# A minibinder against a TetR domain protein, one round at a time

Our target is a tetracycline repressor TetR C-terminal domain-containing protein from Actinomycetes: MQALADEIGVDRKTLHYHVDSRATLLQLVAADTFRDAMRTHDFVDFDDWQTAVRSFAHITRDAVNAAGAWAGYVAIDSEDDLESVRPAEIAVERLVEAGLPVADAGRAIAMIAVLAFSSARDQLVSADHRHPQEQVLKDAIDRMPSDRFGLIRRLLGAGGPSLGSDEQFDFELRLIETGITYLLEQTAPIA

Our starting design is a 93-residue minibinder: NPQVEEYKAAVNSLLMQGIDAYEDWVNADGDEEADAAARAAMSSVADDAYDLYREIKDYIETTPLSKADRREANNLKFRSHNLHKVLMRVLAQ

Co-folded model of the target and the binder:
């Protein structure tokens, strides 16, 4: 009986509706878990934009991690739960109050959300927070003359970038905060 | 942390049991005995997921934990609680 099912490419657990059914439960659990983490985190209404932006970034990153192995099924804009969007609303509000146009505040928050998702997914798919293609790159560079790619060789020798690490995410936030500061200075009256 | 790893294994096991029971429910296809068995299995998993959620919650509240261990334990707490809630919604249909 099993041999016949294998021959015609039909397995009781591999039917396309079985795959859809399993994905459905995982998506529901992941989506609810993401929303709960966004909703129930102790989000303080900070009155400065730097702290509000960092809080939003870390809350979002933690919420994606809470969804677990199925974080790829989480969609940020798939629900009308107003409490789950409060961290974003507060962060946008603080940026606008600091002097950023509403559209630019939205762009900044969208970019931070993308970085938070990427950082969290790198943690979930990389057991040691290493780039998945690091060994491929090391092998390719090892085939080159040793006087080529000196800087990349030094980076690989130091263990390579840790894409899901706290240090990497913090550096990304510092770059964004510096960029936002620059934009705010460009719109401020000259003292 | 051995306790957090034990909770992780327990949450993953309940999730897999819930998936299997849900799949059985979808596939019951008018068979009243298969439907009843699948619903009973989902109910059992939902109860166990709630008990595990409470256990993880109490552990977090009563145990000094590093930031990393607290974060992972909180994630496991949320997953277990939401497995319970999702299965209860399915059972209410």
């Amino acid at each position: 009986m099993q041999a016949l099912a294998d021959e015609i490419g039909v397995d009781r657990k591999t039917l396309h509706y079985h795959v859809d059914s399993r994905a459905t439960l995982l998506q529901l659990v992941a989506a609810d878990t993401f929303r709960d983490a966004m909703r129930t985190h102790d989000f303080v209404d900070f009155d400065d934009w730097q702290t509000a932006v960092r809080s939003f970034a870390h809350i979002t990153r933690d919420a994606v991690n809470a969804a677990g192995a199925w974080a790829g099924y989480v969609a940020i804009d798939s629900e009308d739960d107003l409490e789950s969007v409060r961290p974003a609303e507060i962060a946008v509000e603080r940026l606008v109050e600091a002097g950023l146009p509403v559209a630019d505040a939205g762009r900044a928050i969208a970019m931070i959300a993308v970085l938070a998702f990427s950082s969290a997914r790198d943690q979930l798919v990389s057991a040691d927070h290493r780039h998945p293609q690091e060994q491929v790159l090391k092998d390719a560079i090892d085939r080159m003359p040793s006087d080529r790619f000196g800087l990349i060789r030094r980076l690989l020798g130091a263990g390579g970038p840790s894409l899901g690490s706290d240090e990497q995410f913090d550096f990304e936030l510092r770059l964004i905060e510096t960029g936002i500061t620059y934009l705010l200075e460009q719109t401020a009256p000259i003292a | 942390n051995p306790q957090v790893e034990e909770y992780k294994a327990a949450v993953n096991s309940l999730l897999m049991q819930g998936i299997d029971a849900y799949e059985d429910w979808v596939n019951a296809d008018g068979d009243e005995e298969a439907d009843a068995a699948a619903r009973a299995a989902m109910s059992s998993v939902a109860d166990d997921a709630y008990d595990l959620y409470r256990e993880i919650k109490d552990y977090i509240e009563t145990t000094p934990l590093s930031k990393a261990d607290r974060r992972e334990a909180n994630n496991l707490k949320f997953r277990s609680h939401n497995l319970h809630k999702v299965l209860m919604r399915v059972l209410a249909q």

Let's begin with the site, which is mostly helical. Binder helix 1 lies against target R22, L25 and L26, a positive charge beside a hydrophobic patch. Binder helix 3 covers target L28 and V29, continues over the polar group of D32, T33 and D36, and reaches D62, N65 and A66.

In each round we compare a variant with the current lead, the best design so far. Every structure we discuss, and every gain, loss or lack of effect, is computed rather than measured.

## 1. V26→A and K85→E

We start with V26→A in helix 1 and K85→E in helix 3, a pair predicted to be deleterious. Binder V26 only grazes target Y17 and S21, while K85 forms a salt bridge with target D36. The variant has no reliable pose. Glutamate facing aspartate could well be repulsive, but we cannot separate the two substitutions, and we keep neither.

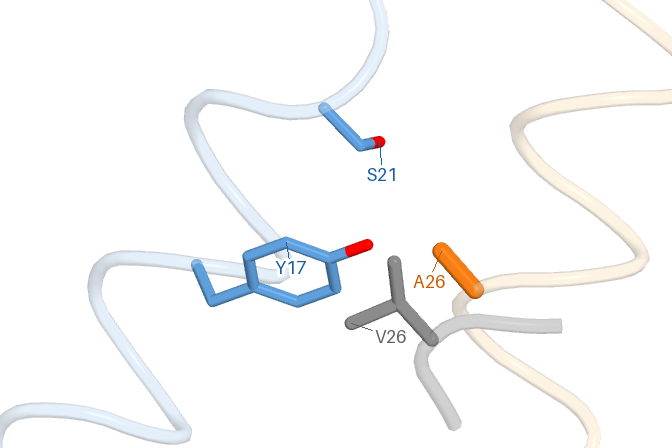
V26→A near target Y17 and S21, with the old side chain in gray, the new one in orange and target residues in blue. The close-ups each come from a single predicted structure, whose polar contacts are dashed; the description keeps to bonds found in a majority of the models.

## 2. Y22→S

With Y22→S in helix 1, predicted affinity falls. The tyrosine rests against target S21 and L25, and with serine the binder can no longer be placed with confidence. Presumably the small side chain cannot cover the surface that the ring does. Tyrosine stays.

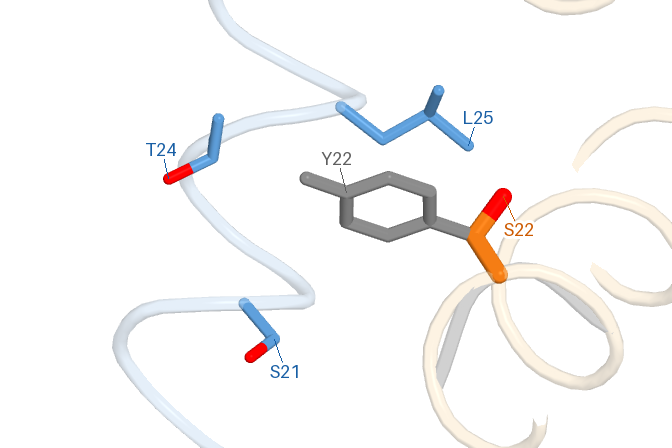
Y22→S, with the variant laid onto the earlier pose, beside target S21, T24 and L25.

## 3. L15→Y

L15→Y, also in helix 1, is predicted to be neutral. Leucine contacts target L26, and tyrosine reaches both L26 and V29. Elsewhere, binder R71 loses its salt bridge to target D62. The patch seems to accept a larger side chain without any net benefit, so the current lead stands.

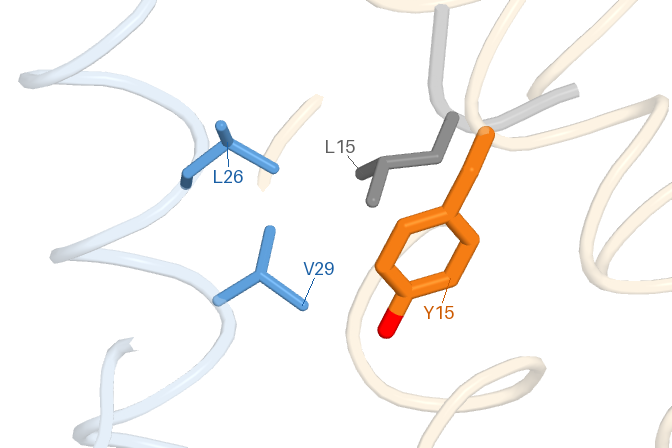
L15→Y with target L26 and V29.

## 4. E23→K

Now we reverse a charge in helix 1 with E23→K, and we get a poorer predicted binder. Glutamate lies against target R22 and forms a salt bridge with it. The lysine variant gives us no dependable pose to inspect, but a positive charge beside that arginine is a plausible problem. We retain glutamate.

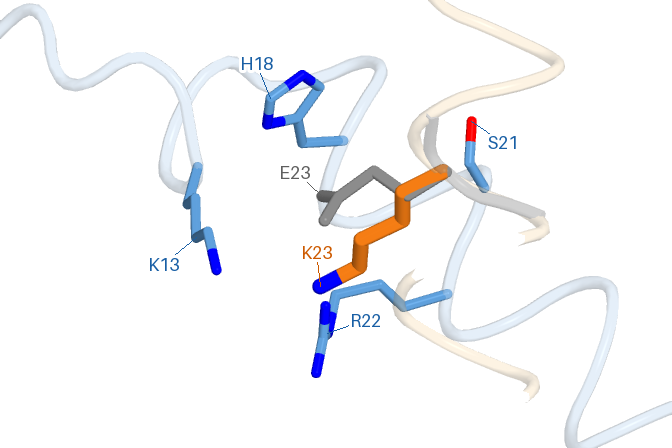
E23→K, with the variant laid onto the earlier pose, near target K13, H18, S21 and R22.

## 5. N82→I

Over in helix 3, N82→I is expected to reduce affinity. Asparagine sits against target D32 and hydrogen bonds to T33 and D36. With isoleucine, the arrangement of the complex becomes uncertain. A branched hydrocarbon cannot make those bonds and probably fits badly among such polar neighbors, so asparagine remains.

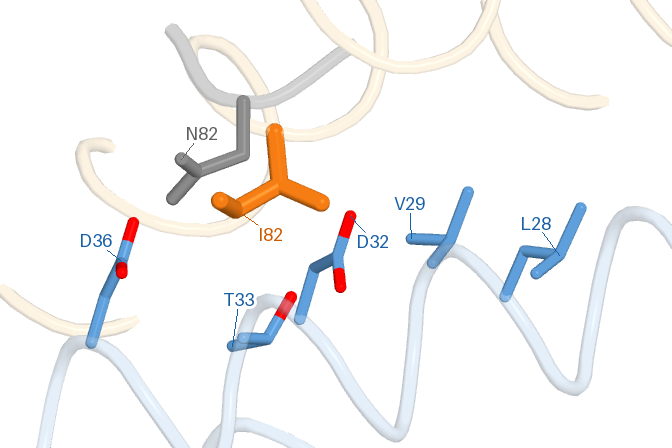
N82→I among target L28, V29, D32, T33 and D36.

## 6. V26→N

V26→N, late in helix 1, leaves predicted affinity about where it is. Valine's light touch on target Y17 and S21 gives way to no persistent contact, and we keep valine. This tolerance hints that K85→E matters more in round 1, although alanine itself is not tested alone.

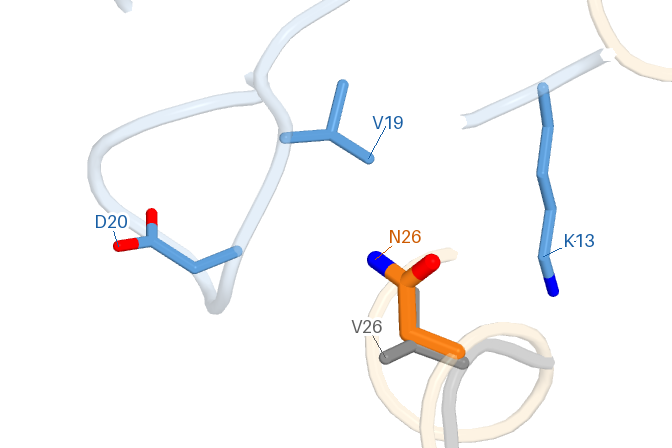
V26→N, with the old binder laid onto the new pose, near target K13, V19 and D20.

## 7. L83→T

L83→T in helix 3 is predicted to be beneficial. Both side chains merely brush target V29, so the local contacts do not explain the result. Elsewhere, binder F78 gains contact with target T40, and binder V86 with target L25. Perhaps the smaller residue lets the helix settle differently. This variant becomes the current lead.

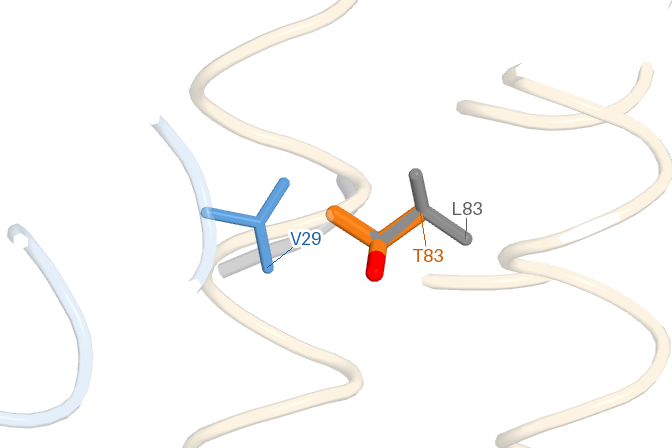
L83→T beside target V29.

## 8. L15→S

Back in helix 1, L15→S makes a far poorer predicted binder. In the current lead, leucine nestles against target L26 and V29, whereas the serine variant finds no convincing pose. Recall that tyrosine is tolerated here. Together, these rounds suggest that the position needs a substantial nonpolar surface. We keep leucine.

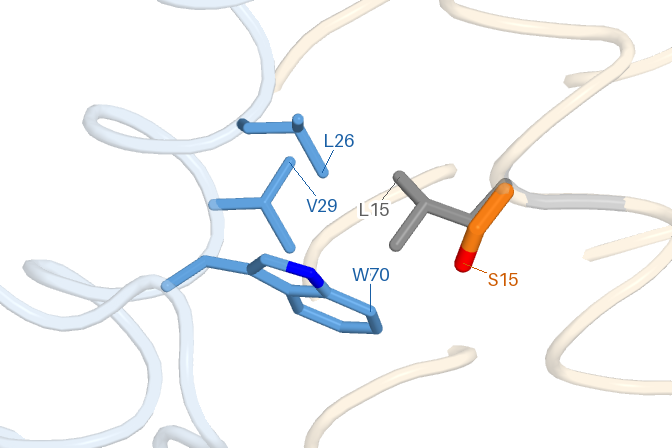
L15→S, with the variant laid onto the earlier pose, near target L26, V29 and W70.

## 9. S80→A

S80→A in helix 3 is expected to have little effect on affinity. Neither residue makes a lasting contact with the target. Alanine generally favors helices, but that brings no evident advantage here, and serine stays.

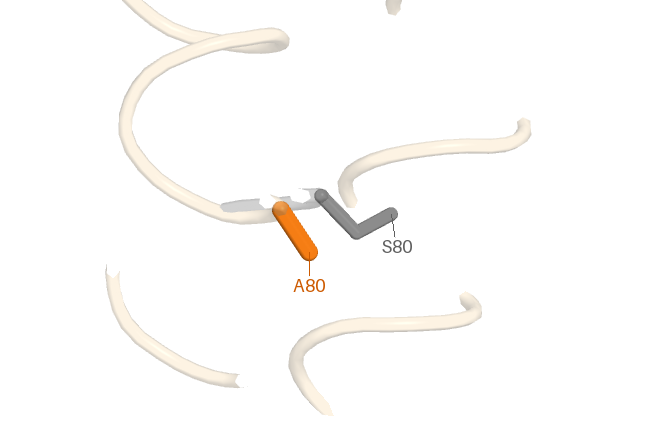
S80→A, with no target residue close enough to be drawn.

## 10. N75→A

For N75→A, in the same helix, the prediction is neutral. Asparagine leans on target A66, and alanine does too. The amide therefore seems dispensable for this contact. With nothing gained, the current lead is unchanged.

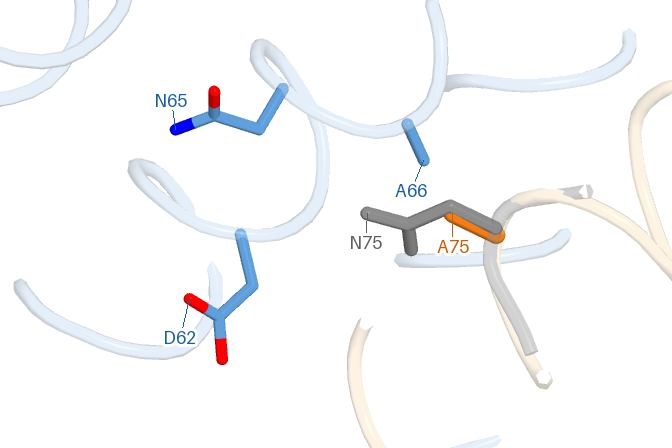
N75→A with target D62, N65 and A66.

## 11. N82→S

With N82→S in helix 3, predicted affinity rises sharply. Asparagine contacts target D32 and hydrogen bonds to T33 and D36. Serine fits against target D32 and T33, hydrogen bonds to both, and also bonds to the T33 backbone. We can infer that a short hydroxyl side chain allows a closer polar fit.

Other contacts shift as well. Binder K85 gains a salt bridge to target D32, and binder R71 gains one to target D166, while approaching the like charge of target R61. Binder V86 loses contact with target L25. We carry S82 forward alongside T83.

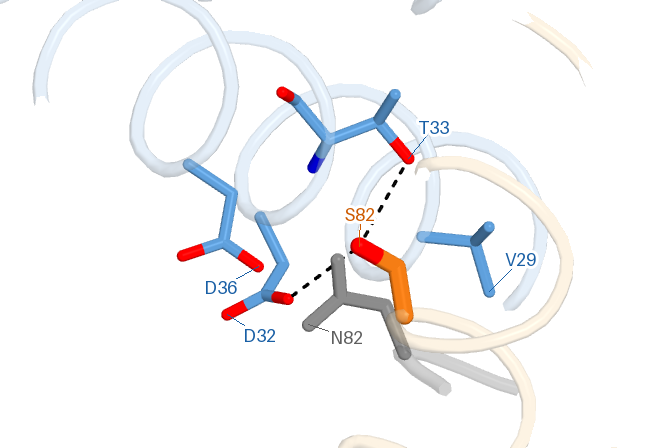
N82→S among target V29, D32, T33 and D36.

## 12. E23→R

E23→R in helix 1 is predicted to be deleterious. Glutamate lies against target H18 and R22, with a hydrogen bond to the first and a salt bridge to the second. Arginine holds no stable contact. Binder D20 also loses its bridge to target R22, and binder L15 its contact with target V29. As with lysine, repulsion from target R22 is a likely cause, and we leave the substitution behind.

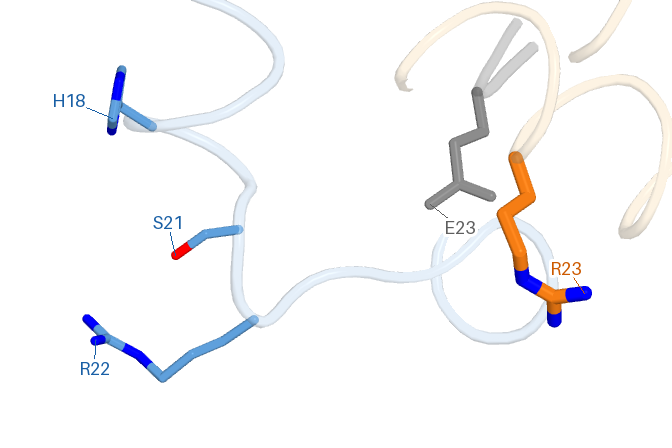
E23→R near target H18, S21 and R22.

## 13. I19→A and R71→Q

Here we combine I19→A in helix 1 with R71→Q in helix 3, and the result is a better predicted binder. Isoleucine touches target R22, L25 and L26, and alanine keeps R22 and L26. Nearby, binder M16 picks up target L26 and binder Y22 picks up target T24, although binder E23 loses its salt bridge to target R22.

At position 71, glutamine trades arginine's salt bridges with target D62 and D166 for a hydrogen bond to D62, and removes the positive charge near target R61. Closer seating of helix 1 or relief of repulsion could each help, and we cannot assign the credit. Both substitutions enter the current lead.

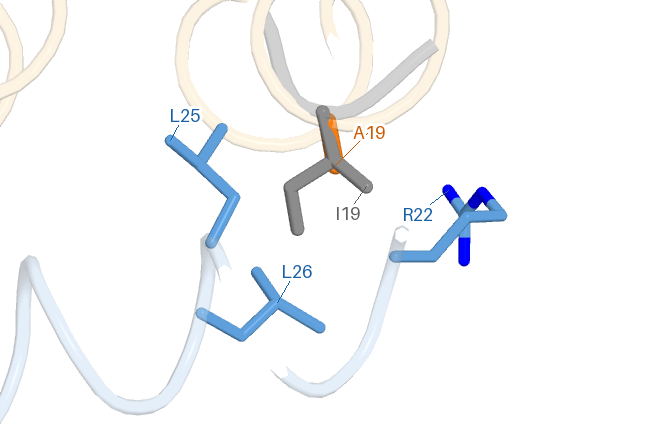
I19→A with target R22, L25 and L26.

## 14. F78→M

Predicted affinity holds steady with F78→M in helix 3. Phenylalanine spreads over target D36, A37 and T40, while methionine contacts only A37. The ring's wider coverage is apparently not essential, though we retain phenylalanine.

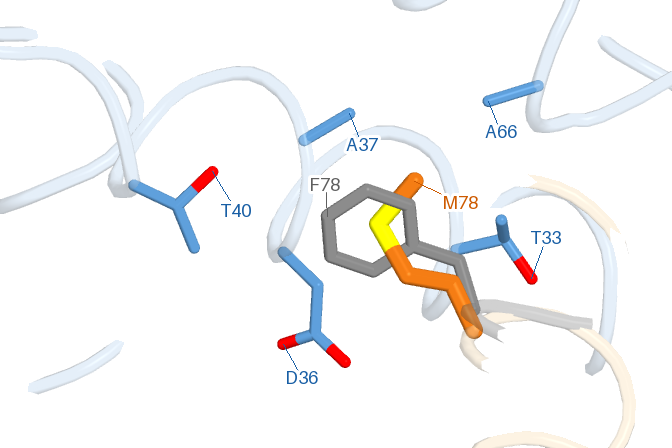
F78→M near target T33, D36, A37, T40 and A66.

## 15. D29→H

D29→H, in a binder loop, is predicted to be neutral. Neither aspartate nor histidine engages the target consistently, which would explain why removing this negative charge matters so little. We do not carry it forward.

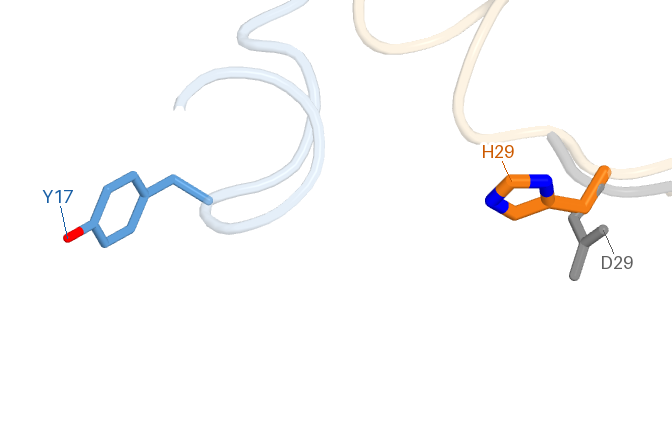
D29→H with target Y17.

## 16. S82→Y

S82→Y in helix 3 is expected to reduce affinity. Tyrosine contacts target D32, T33 and D36 and hydrogen bonds to D36, but serine's bonds to D32 and T33 disappear. Binder F78 also loses its hold on target D36, A37 and T40. The bulky ring may prop the helices apart, so a hydroxyl alone seems insufficient. Serine stays.

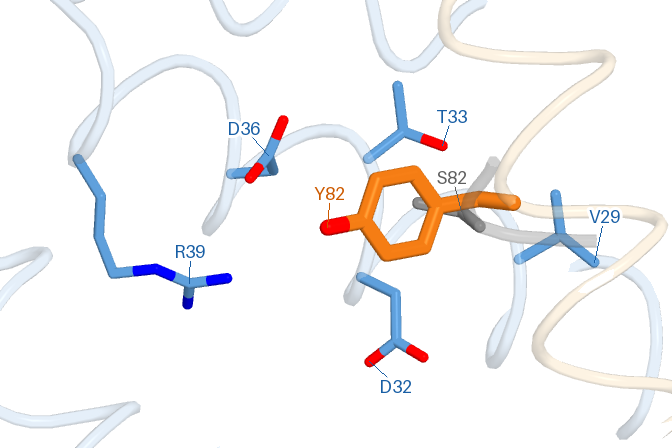
S82→Y among target V29, D32, T33, D36 and R39.

## 17. R79→I and S82→N

When we pair R79→I with S82→N, both in helix 3, predicted affinity falls. Arginine hydrogen bonds to the backbone of target N65 and A66, whereas isoleucine only skims target V29, T33 and A66. Asparagine bonds to target T33 and D36 in place of serine's D32 and T33.

Meanwhile, binder K85 loses its salt bridges to target D32 and D36, along with its proximity to target R39. Binder V26 and V86 gain contacts with target H16 and L25, respectively. Round 11 makes the loss of serine a reasonable suspect, but the cost of R79→I alone is unknown. We keep neither substitution.

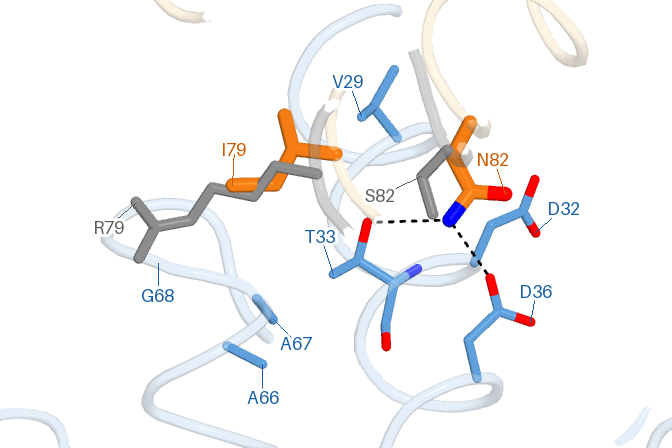
S82→N and R79→I with target V29, D32, T33, D36 and A66 to G68.

## 18. E23→Q

E23→Q in helix 1 gives a comparable predicted binder. In the current lead, glutamate touches target R22 without a salt bridge, and glutamine touches target S21 and R22. The negative charge thus appears optional in this background, which fits the idea that lysine and arginine suffer from being positive. The current lead stands.

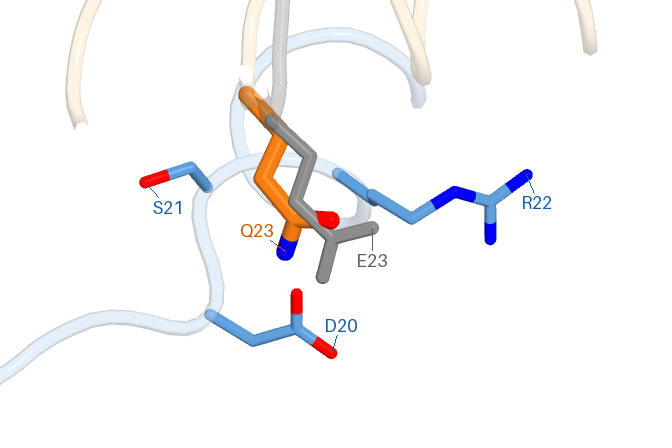
E23→Q near target D20, S21 and R22.

## What this target wants from a binder

The best design in this ranked series comes from round 13. It carries I19→A, R71→Q, N82→S and L83→T, and it is a far better predicted binder than the start, with a confidently modelled interface.

Here is its sequence: NPQVEEYKAAVNSLLMQGADAYEDWVNADGDEEADAAARAAMSSVADDAYDLYREIKDYIETTPLSKADRQEANNLKFRSHSTHKVLMRVLAQ

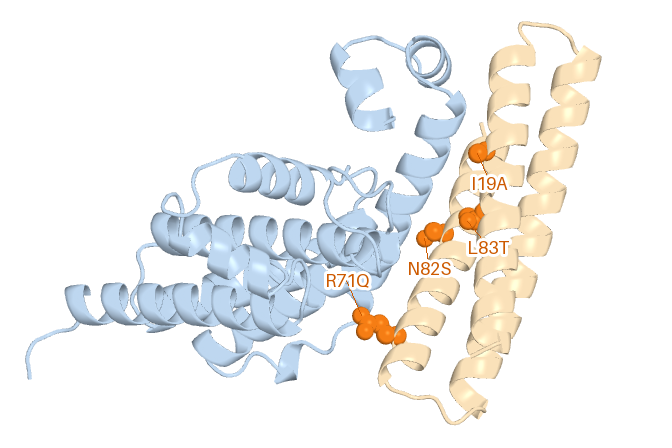
The whole final complex, with the target in pale blue, the binder in pale orange and the side chains that differ from the start as orange spheres.

So what do the predictions favor? On binder helix 1, they favor large side chains over the hydrophobic patch: leucine or tyrosine at 15 against target L26 and V29, and tyrosine at 22 against target L25. Near target R22, binder D20 supplies a salt bridge, and position 23 accepts glutamate or glutamine.

On helix 3, the clearest preference is for a small, polar serine at 82, hydrogen bonded to target D32 and T33. Threonine is favored over leucine at 83, perhaps indirectly. Binder K85 and R89 pair with the target's aspartates, and binder R79 bonds to its backbone, though none is tested alone. Likewise, we know only that binder A19 and Q71 are favored as a pair. Positions 75 and 78 tolerate alanine and methionine, respectively, and the single substitutions at 26, 29 and 80 make little difference.

The predictions steer us away from serine at 15 or 22, a positive charge at 23, a bulky or hydrophobic residue at 82, and probably a negative charge at 85. They favor a binder that covers the target's hydrophobic patch and meets its acidic stretch with a short hydrogen-bonding side chain, with positive charges nearby.